# Designing a minibinder for a glutaredoxin domain

Met9 begins a Met-Pro-Pro stretch in a loop of our target, a glutaredoxin domain-containing protein from candidate division MSBL1. Around this largely nonpolar loop lie a strand carrying Asp37 and helices bearing Arg28 and Phe43.

Target sequence: MHIQVFVEMPPDPCPACGETVELARKLRRNYTVDLIDVNLQRFNRDARAWDDATGGHVPAIRLIRKNGIEWIRGKSEVLRFKEKMEGRS

The starting design is a 90-residue minibinder that faces this site with helix 1, the following loop and helix 4.

Starting sequence: MRFSERDFRAITKIKQEYYFDFWGDLFVPIEEEVRRRLIRRVEEAMGRVDEDGRAFLRELLGAFRRGDPMEIYRLFAELLEEVKRYARRQ

Computed backbone of the complex, before any changes:
């Protein structure tokens, strides 16, 4: 699974973007993870795909699997995903 | 316009790598391994940018060598202002 994490970085970070980057660092131990600063990615097709899929919401996560792509859009969905990945159901 | 598209692209990659390893704590020194890796990334990027990009990378290289998160923050704040300026010209 390849994971792309979309955040606003300093100086103007989004709410919960720091926590989302902490999750990304943990996931990097087991997965390929890219971190994308949406403020500086105007010239990048990943930023366009993010804008199209989420309407510009941050934080966001794109999960790239063999059988498809899944988007996690916004703080609440990211928190739910974090709980799922940390563990335990 | 100060930076070309290739300058923005090269510098953005360094910013993303930096904040992946070191998010937002302006009072904590950068770990030496992270600092050395980012110095190498800046040096590698010098060949991929024009004169204006190299001038910025020299400032960034100095900031990484000193390991001062506040100085790095100010440089990346300057970068963001250049991105906003570029967007307004379109």
């Amino acid at each position: 699974m390849h994971i792309q994490v979309f955040v606003e970085m300093p100086p103007d970070p989004c709410p919960a973007c720091g926590e989302t980057v902490e999750l990304a660092r943990k996931l990097r131990r087991n997965y390929t993870v890219d971190l994308i600063d949406v403020n500086l990615q105007r010239f990048n097709r990943d930023a366009r795909a993010w804008d199209d899929a989420t309407g510009g919401h941050v934080p966001a996560i794109r999960l790239i699997r063999k059988n498809g792509i899944e988007w996690i859009r916004g703080k609440s969905e990211v928190l739910r995903f974090k709980e799922k990945m940390e563990g335990r159901s | 316009m100060r930076f070309s598209e290739r300058d923005f692209r090269a510098i953005t990659k360094i910013k993303q790598e930096y904040y992946f390893d070191f998010w937002g704590d302006l009072f904590v020194p950068i770990e030496e391994e992270v600092r050395r890796r980012l110095i190498r990334r800046v040096e590698e990027a010098m060949g991929r940018v024009d004169e204006d990009g190299r001038a910025f990378l020299r400032e960034l290289l100095g900031a990484f060598r000193r390991g001062d998160p506040m100085e790095i923050y100010r440089l990346f704040a300057e970068l963001l202002e250049e991105v906003k300026r570029y967007a307004r010209r379109q």

All structures and binding outcomes here are computed predictions, not measurements. Each trial makes one edit to the binder and compares it with the parent sequence, the best design so far.

## Helix 1 and the following loop

What happens on changing glutamine 16 to leucine?

Prediction: Affinity falls sharply. The binder's Gln16, in helix 1, packs against the target's Met9, Ile36 and Asp37 and hydrogen-bonds to Gln41 and the backbone of Leu35 and Asp37. Leucine still packs here but makes none of those bonds, suggesting that this strand needs a polar partner.

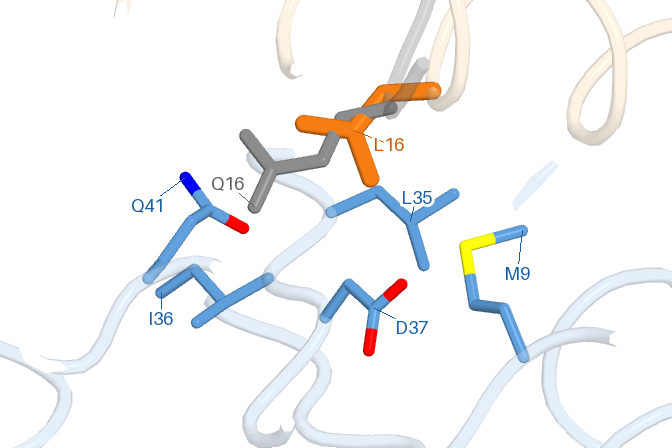
Glutamine 16 to leucine near target Met9 and Asp37, with the old side chain gray, the new one orange and target residues blue. Dashes in these pictures mark polar contacts in a single prediction; only those that persist from model to model count as bonds in the text.

How does lysine 15 to methionine fare?

Prediction: It ranks far lower. Lys15 lies against the target's Met9 and Leu40, forms a salt bridge with Asp37 and hydrogen-bonds to the Pro10 backbone. Methionine, long but uncharged, holds no steady contact. New contacts elsewhere apparently cannot replace the charged tip.

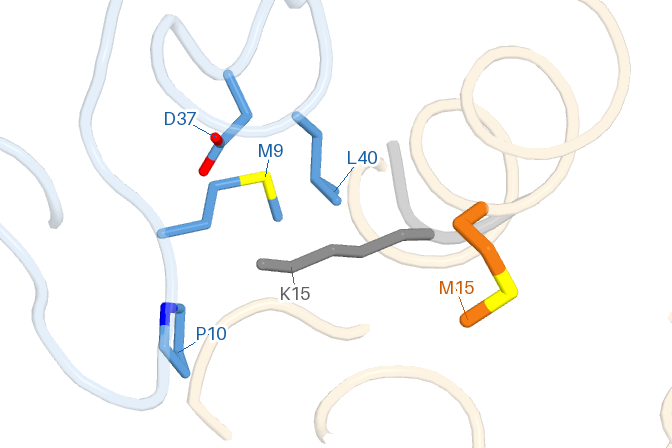
Lysine 15 to methionine, with target Met9, Pro10, Asp37 and Leu40.

What about tryptophan 23 to leucine, in the loop?

Prediction: The effect is negative. Tryptophan's broad ring system touches the target's Met9, Pro10, Pro13, Cys17, Gly18 and Val21. Leucine trades all of that for Arg25, and is probably too small to bridge the target's loop and helix.

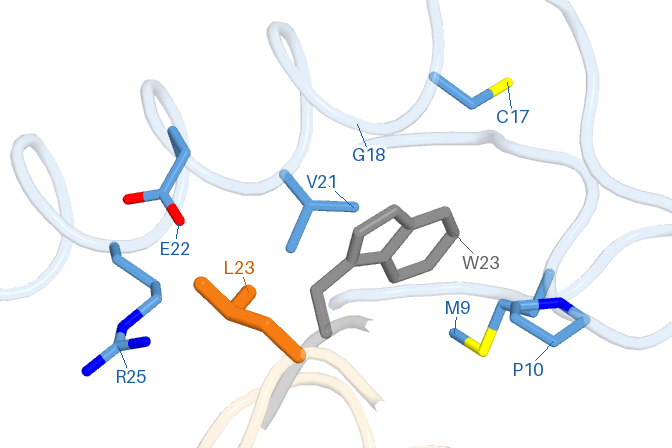
Tryptophan 23 to leucine, with target residues including Pro10, Val21 and Arg25.

What does tyrosine 19 to glutamate do?

Prediction: The variant is expected to be a much weaker binder. Tyr19, in helix 1, rests on the target's Met9 and Pro10. With glutamate the model cannot place the binder reliably, so the new contacts are unknown. A charge is plausibly a poor match for this nonpolar surface.

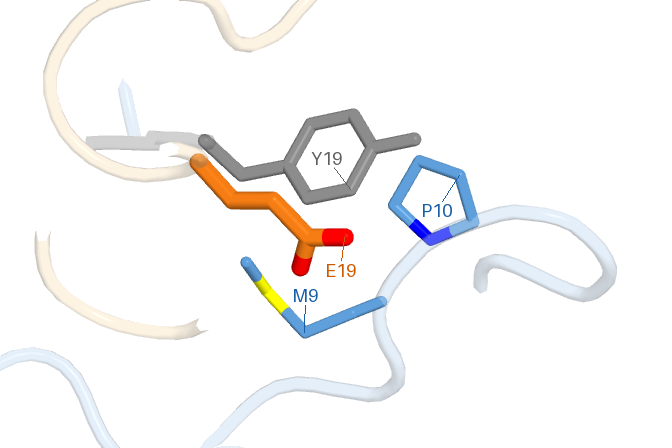
Tyrosine 19 to glutamate beside target Met9 and Pro10.

And glutamine 16 to asparagine?

Prediction: Affinity is far lower. Asparagine keeps the amide but is one carbon shorter, and it touches only the target's Met9, with no hydrogen bonds to the strand. Taken with leucine, this suggests that the position needs both polarity and reach.

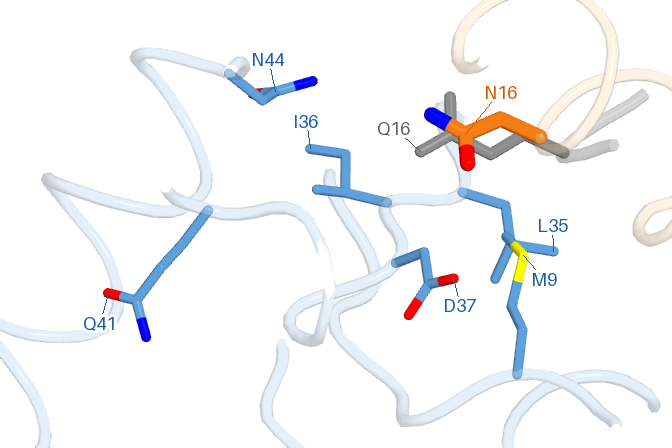
Glutamine 16 to asparagine, with target residues including Met9, Leu35 and Asp37.

## Helix 4 along the target's loops

What follows from changing leucine 80 to histidine?

Prediction: Affinity rises. Leu80 packs against the target's Pro11 and Asn39. Histidine preserves that packing and adds a hydrogen bond to Asp12, so a polar ring may better suit this partly polar spot. His80 is carried forward in the parent sequence.

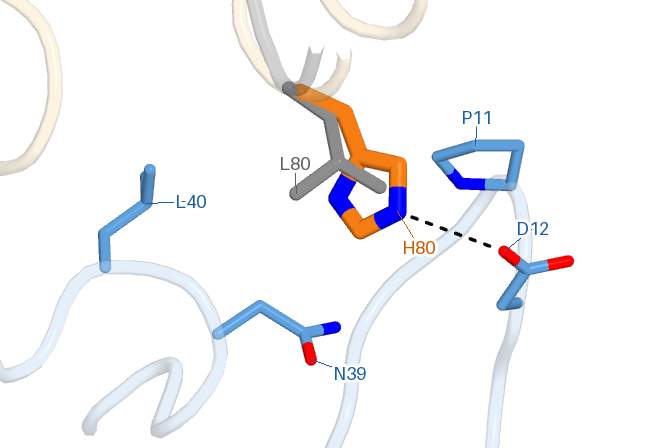
Leucine 80 to histidine among target Pro11, Asp12, Asn39 and Leu40.

How does tyrosine 73 to leucine compare?

Prediction: The effect is strongly negative. Tyr73 sits against the target's Pro10 and Pro11, whereas leucine finds no lasting contact. Aromatic rings pack well against proline, and the shorter leucine probably cannot reach the pair.

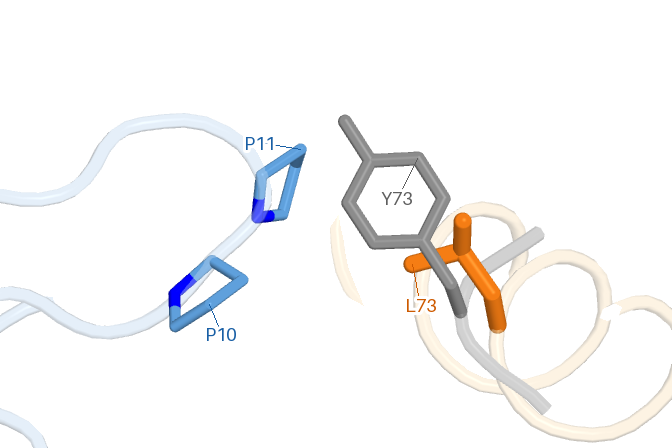
Tyrosine 73 to leucine beside target Pro10 and Pro11.

What comes of valine 83 to glutamate?

Prediction: The design ranks lower. Val83 touches the target's Leu40 and Phe43. Glutamate keeps Leu40, loses Phe43 and brings a negative charge close to Asp37, which likely repels it. The binder's Lys15 also loses its bond to the target's Pro10 backbone.

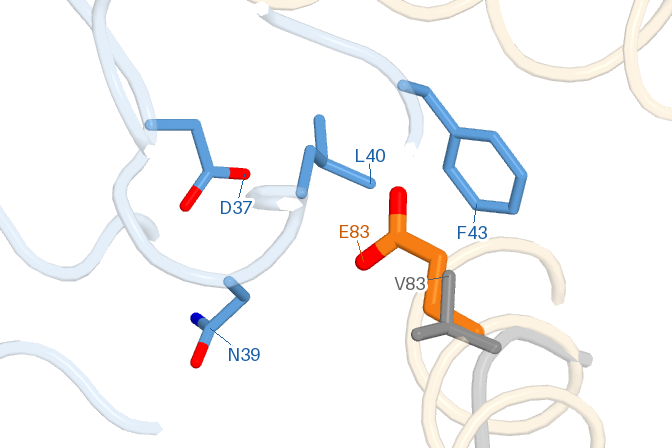
Valine 83 to glutamate near target Asp37, Asn39, Leu40 and Phe43.

## The aromatic pair on helix 1

What is the effect of tyrosine 19 to valine?

Prediction: Affinity falls. Valine still touches the target's Met9 but no longer Pro10. The binder's Tyr73 also loses Pro10, and His80 loses target Asn39. Being nonpolar seems insufficient here, perhaps because tyrosine's ring helps seat the surrounding interface.

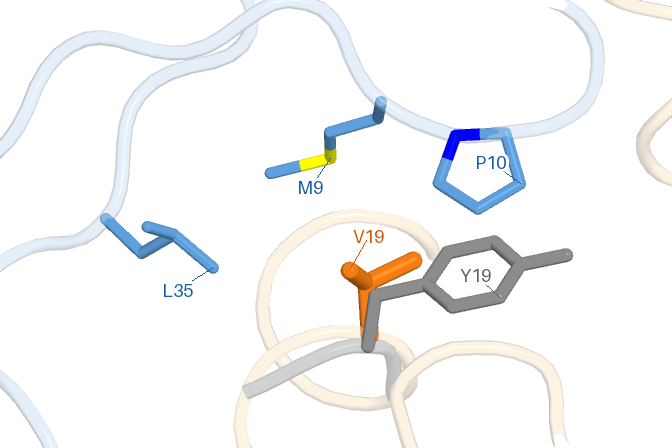
Tyrosine 19 to valine, with target Met9, Pro10 and Leu35.

What about phenylalanine 20 to tyrosine?

Prediction: It ranks much lower. Phe20 nestles among the target's Ala24, Arg25, Arg28, Val33 and Leu35. Tyrosine retains most of this, swapping the packing on Val33 for a hydrogen bond to its backbone. The contacts do not readily explain so large a drop, though the hydroxyl may be costly to bury.

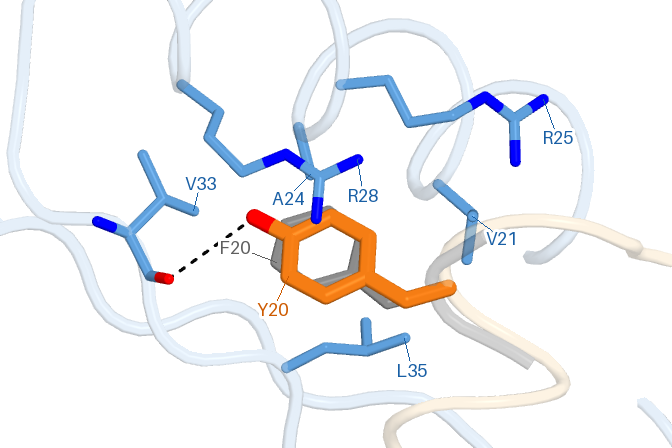
Phenylalanine 20 to tyrosine, with target residues including Ala24, Val33 and Leu35.

How does tyrosine 19 to arginine turn out?

Prediction: Affinity drops steeply. As with glutamate, the complex has no dependable arrangement from which to read contacts. Neither charge appears to substitute for a ring against the target's Met9 and Pro10.

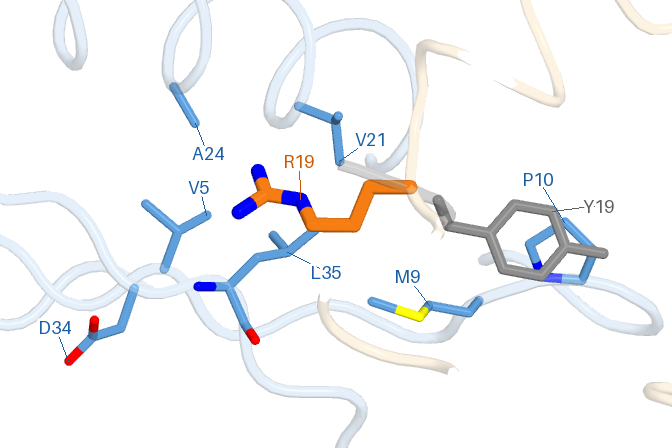
Tyrosine 19 to arginine, laid onto the parent sequence's pose, near target Met9, Pro10 and Leu35.

## The end of helix 4, beside the target's Arg42

What happens with alanine 87 to glutamate?

Prediction: The effect is positive. Ala87 only grazes the target's Arg42, and glutamate just brushes Arg42 and Asn39. Attraction to the arginine is plausible, but no salt bridge appears, so the contacts leave the gain unexplained. Glu87 joins His80 in the parent sequence.

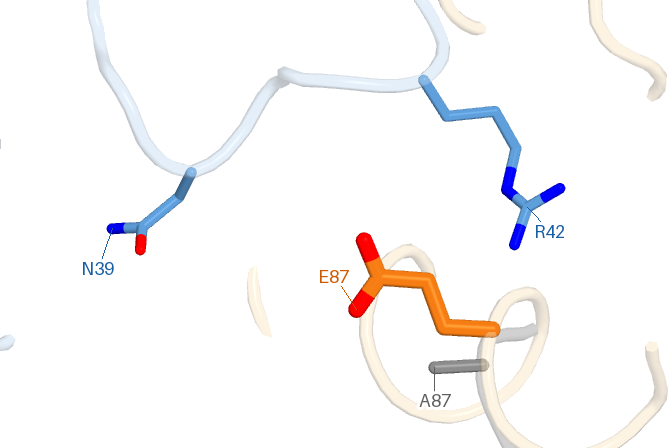
Alanine 87 to glutamate near target Asn39 and Arg42.

And tyrosine 86 to threonine?

Prediction: A weaker binder is expected. Tyr86 packs against the target's Arg42 and Phe43, while the small threonine keeps only Arg42. Losing the contact between aromatic residues may be the cost, although the binder's Lys15 also gives up its bond to target Pro10.

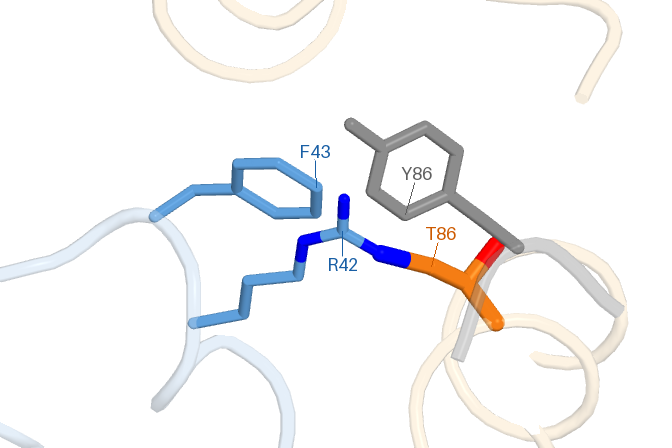
Tyrosine 86 to threonine beside target Arg42 and Phe43.

## Helix 1, from the target's Arg28 to its Met9

What does aspartate 21 to tyrosine do?

Prediction: Affinity is lower. Asp21 forms a salt bridge with the target's Arg28. Tyrosine hydrogen-bonds to Arg28 instead and gains a backbone hydrogen bond with Arg25, while the binder's Ala77 loses target Pro11. Neutral bonds seem a poorer match for the arginine than an opposite charge.

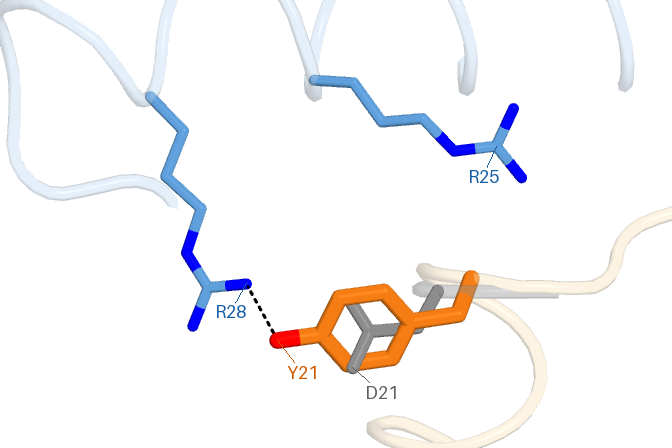
Aspartate 21 to tyrosine, with target Arg25 and Arg28.

How does lysine 15 to isoleucine fare?

Prediction: The effect is large and negative. Isoleucine touches only the target's Leu40, giving up Met9, the Asp37 salt bridge and the Pro10 hydrogen bond. The binder's Gln16 also loses its bond to the target's Asp37 backbone. As with methionine, contacts gained elsewhere do not seem to compensate for the missing charge.

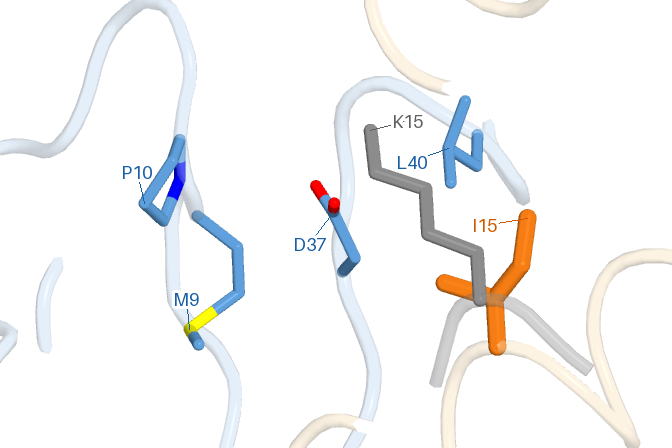
Lysine 15 to isoleucine among target Met9, Pro10, Asp37 and Leu40.

What about tyrosine 19 to isoleucine?

Prediction: It ranks far lower. Isoleucine touches the target's Met9 and Pro10 just as tyrosine does, though the binder's Glu5 loses target Phe43 and His80 loses Asn39. Ring shape may matter more than contact alone, but the contacts do not explain why isoleucine fares worse than valine.

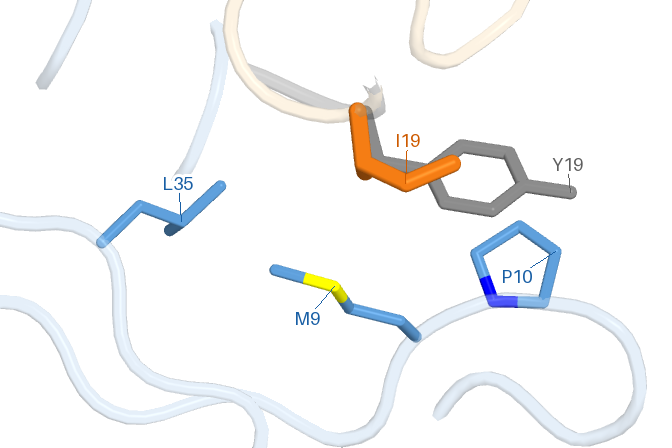
Tyrosine 19 to isoleucine, with target Met9, Pro10 and Leu35.

## What this target wants from a binder

The best design carries leucine 80 to histidine and alanine 87 to glutamate. Its predicted affinity is higher than the starting design's, and its interface is modelled with confidence.

Final sequence: MRFSERDFRAITKIKQEYYFDFWGDLFVPIEEEVRRRLIRRVEEAMGRVDEDGRAFLRELLGAFRRGDPMEIYRLFAELHEEVKRYERRQ

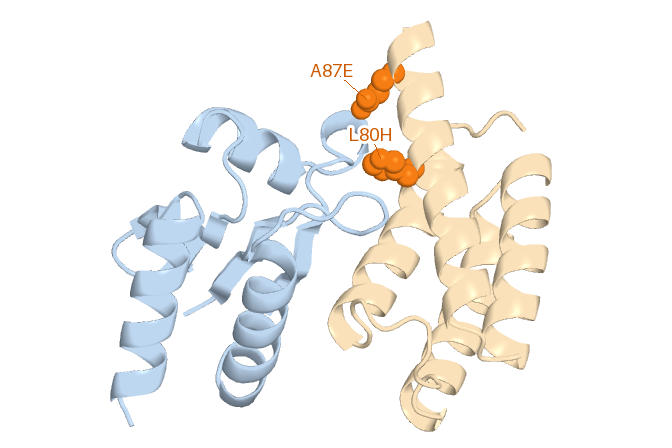
The final complex, with the target pale blue, the binder pale orange and the changed side chains as orange spheres.

The predictions favor aromatic rings on the target's nonpolar surfaces: the binder's Tyr19, Trp23 and Tyr73 around the Met9 and proline loop, Phe20 by Val33 and Leu35, and Tyr86 on Phe43. They also favor well-placed polar partners, with the binder's Lys15 pairing with target Asp37, Gln16 reaching that residue's backbone, and Asp21 facing Arg28.

On helix 4, histidine is preferred at 80 and glutamate at 87, for less certain reasons. The bond from His80 to the target's Asp12 is absent from the final model, and Glu87 makes no firm contact.

The predictions argue against replacing those aromatic rings with smaller side chains, making 15 or 16 nonpolar, shortening 16 or removing the charge at 21. They also disfavor either charge at 19, a hydroxyl on the ring at 20, and an acid at 83, close to the target's Asp37.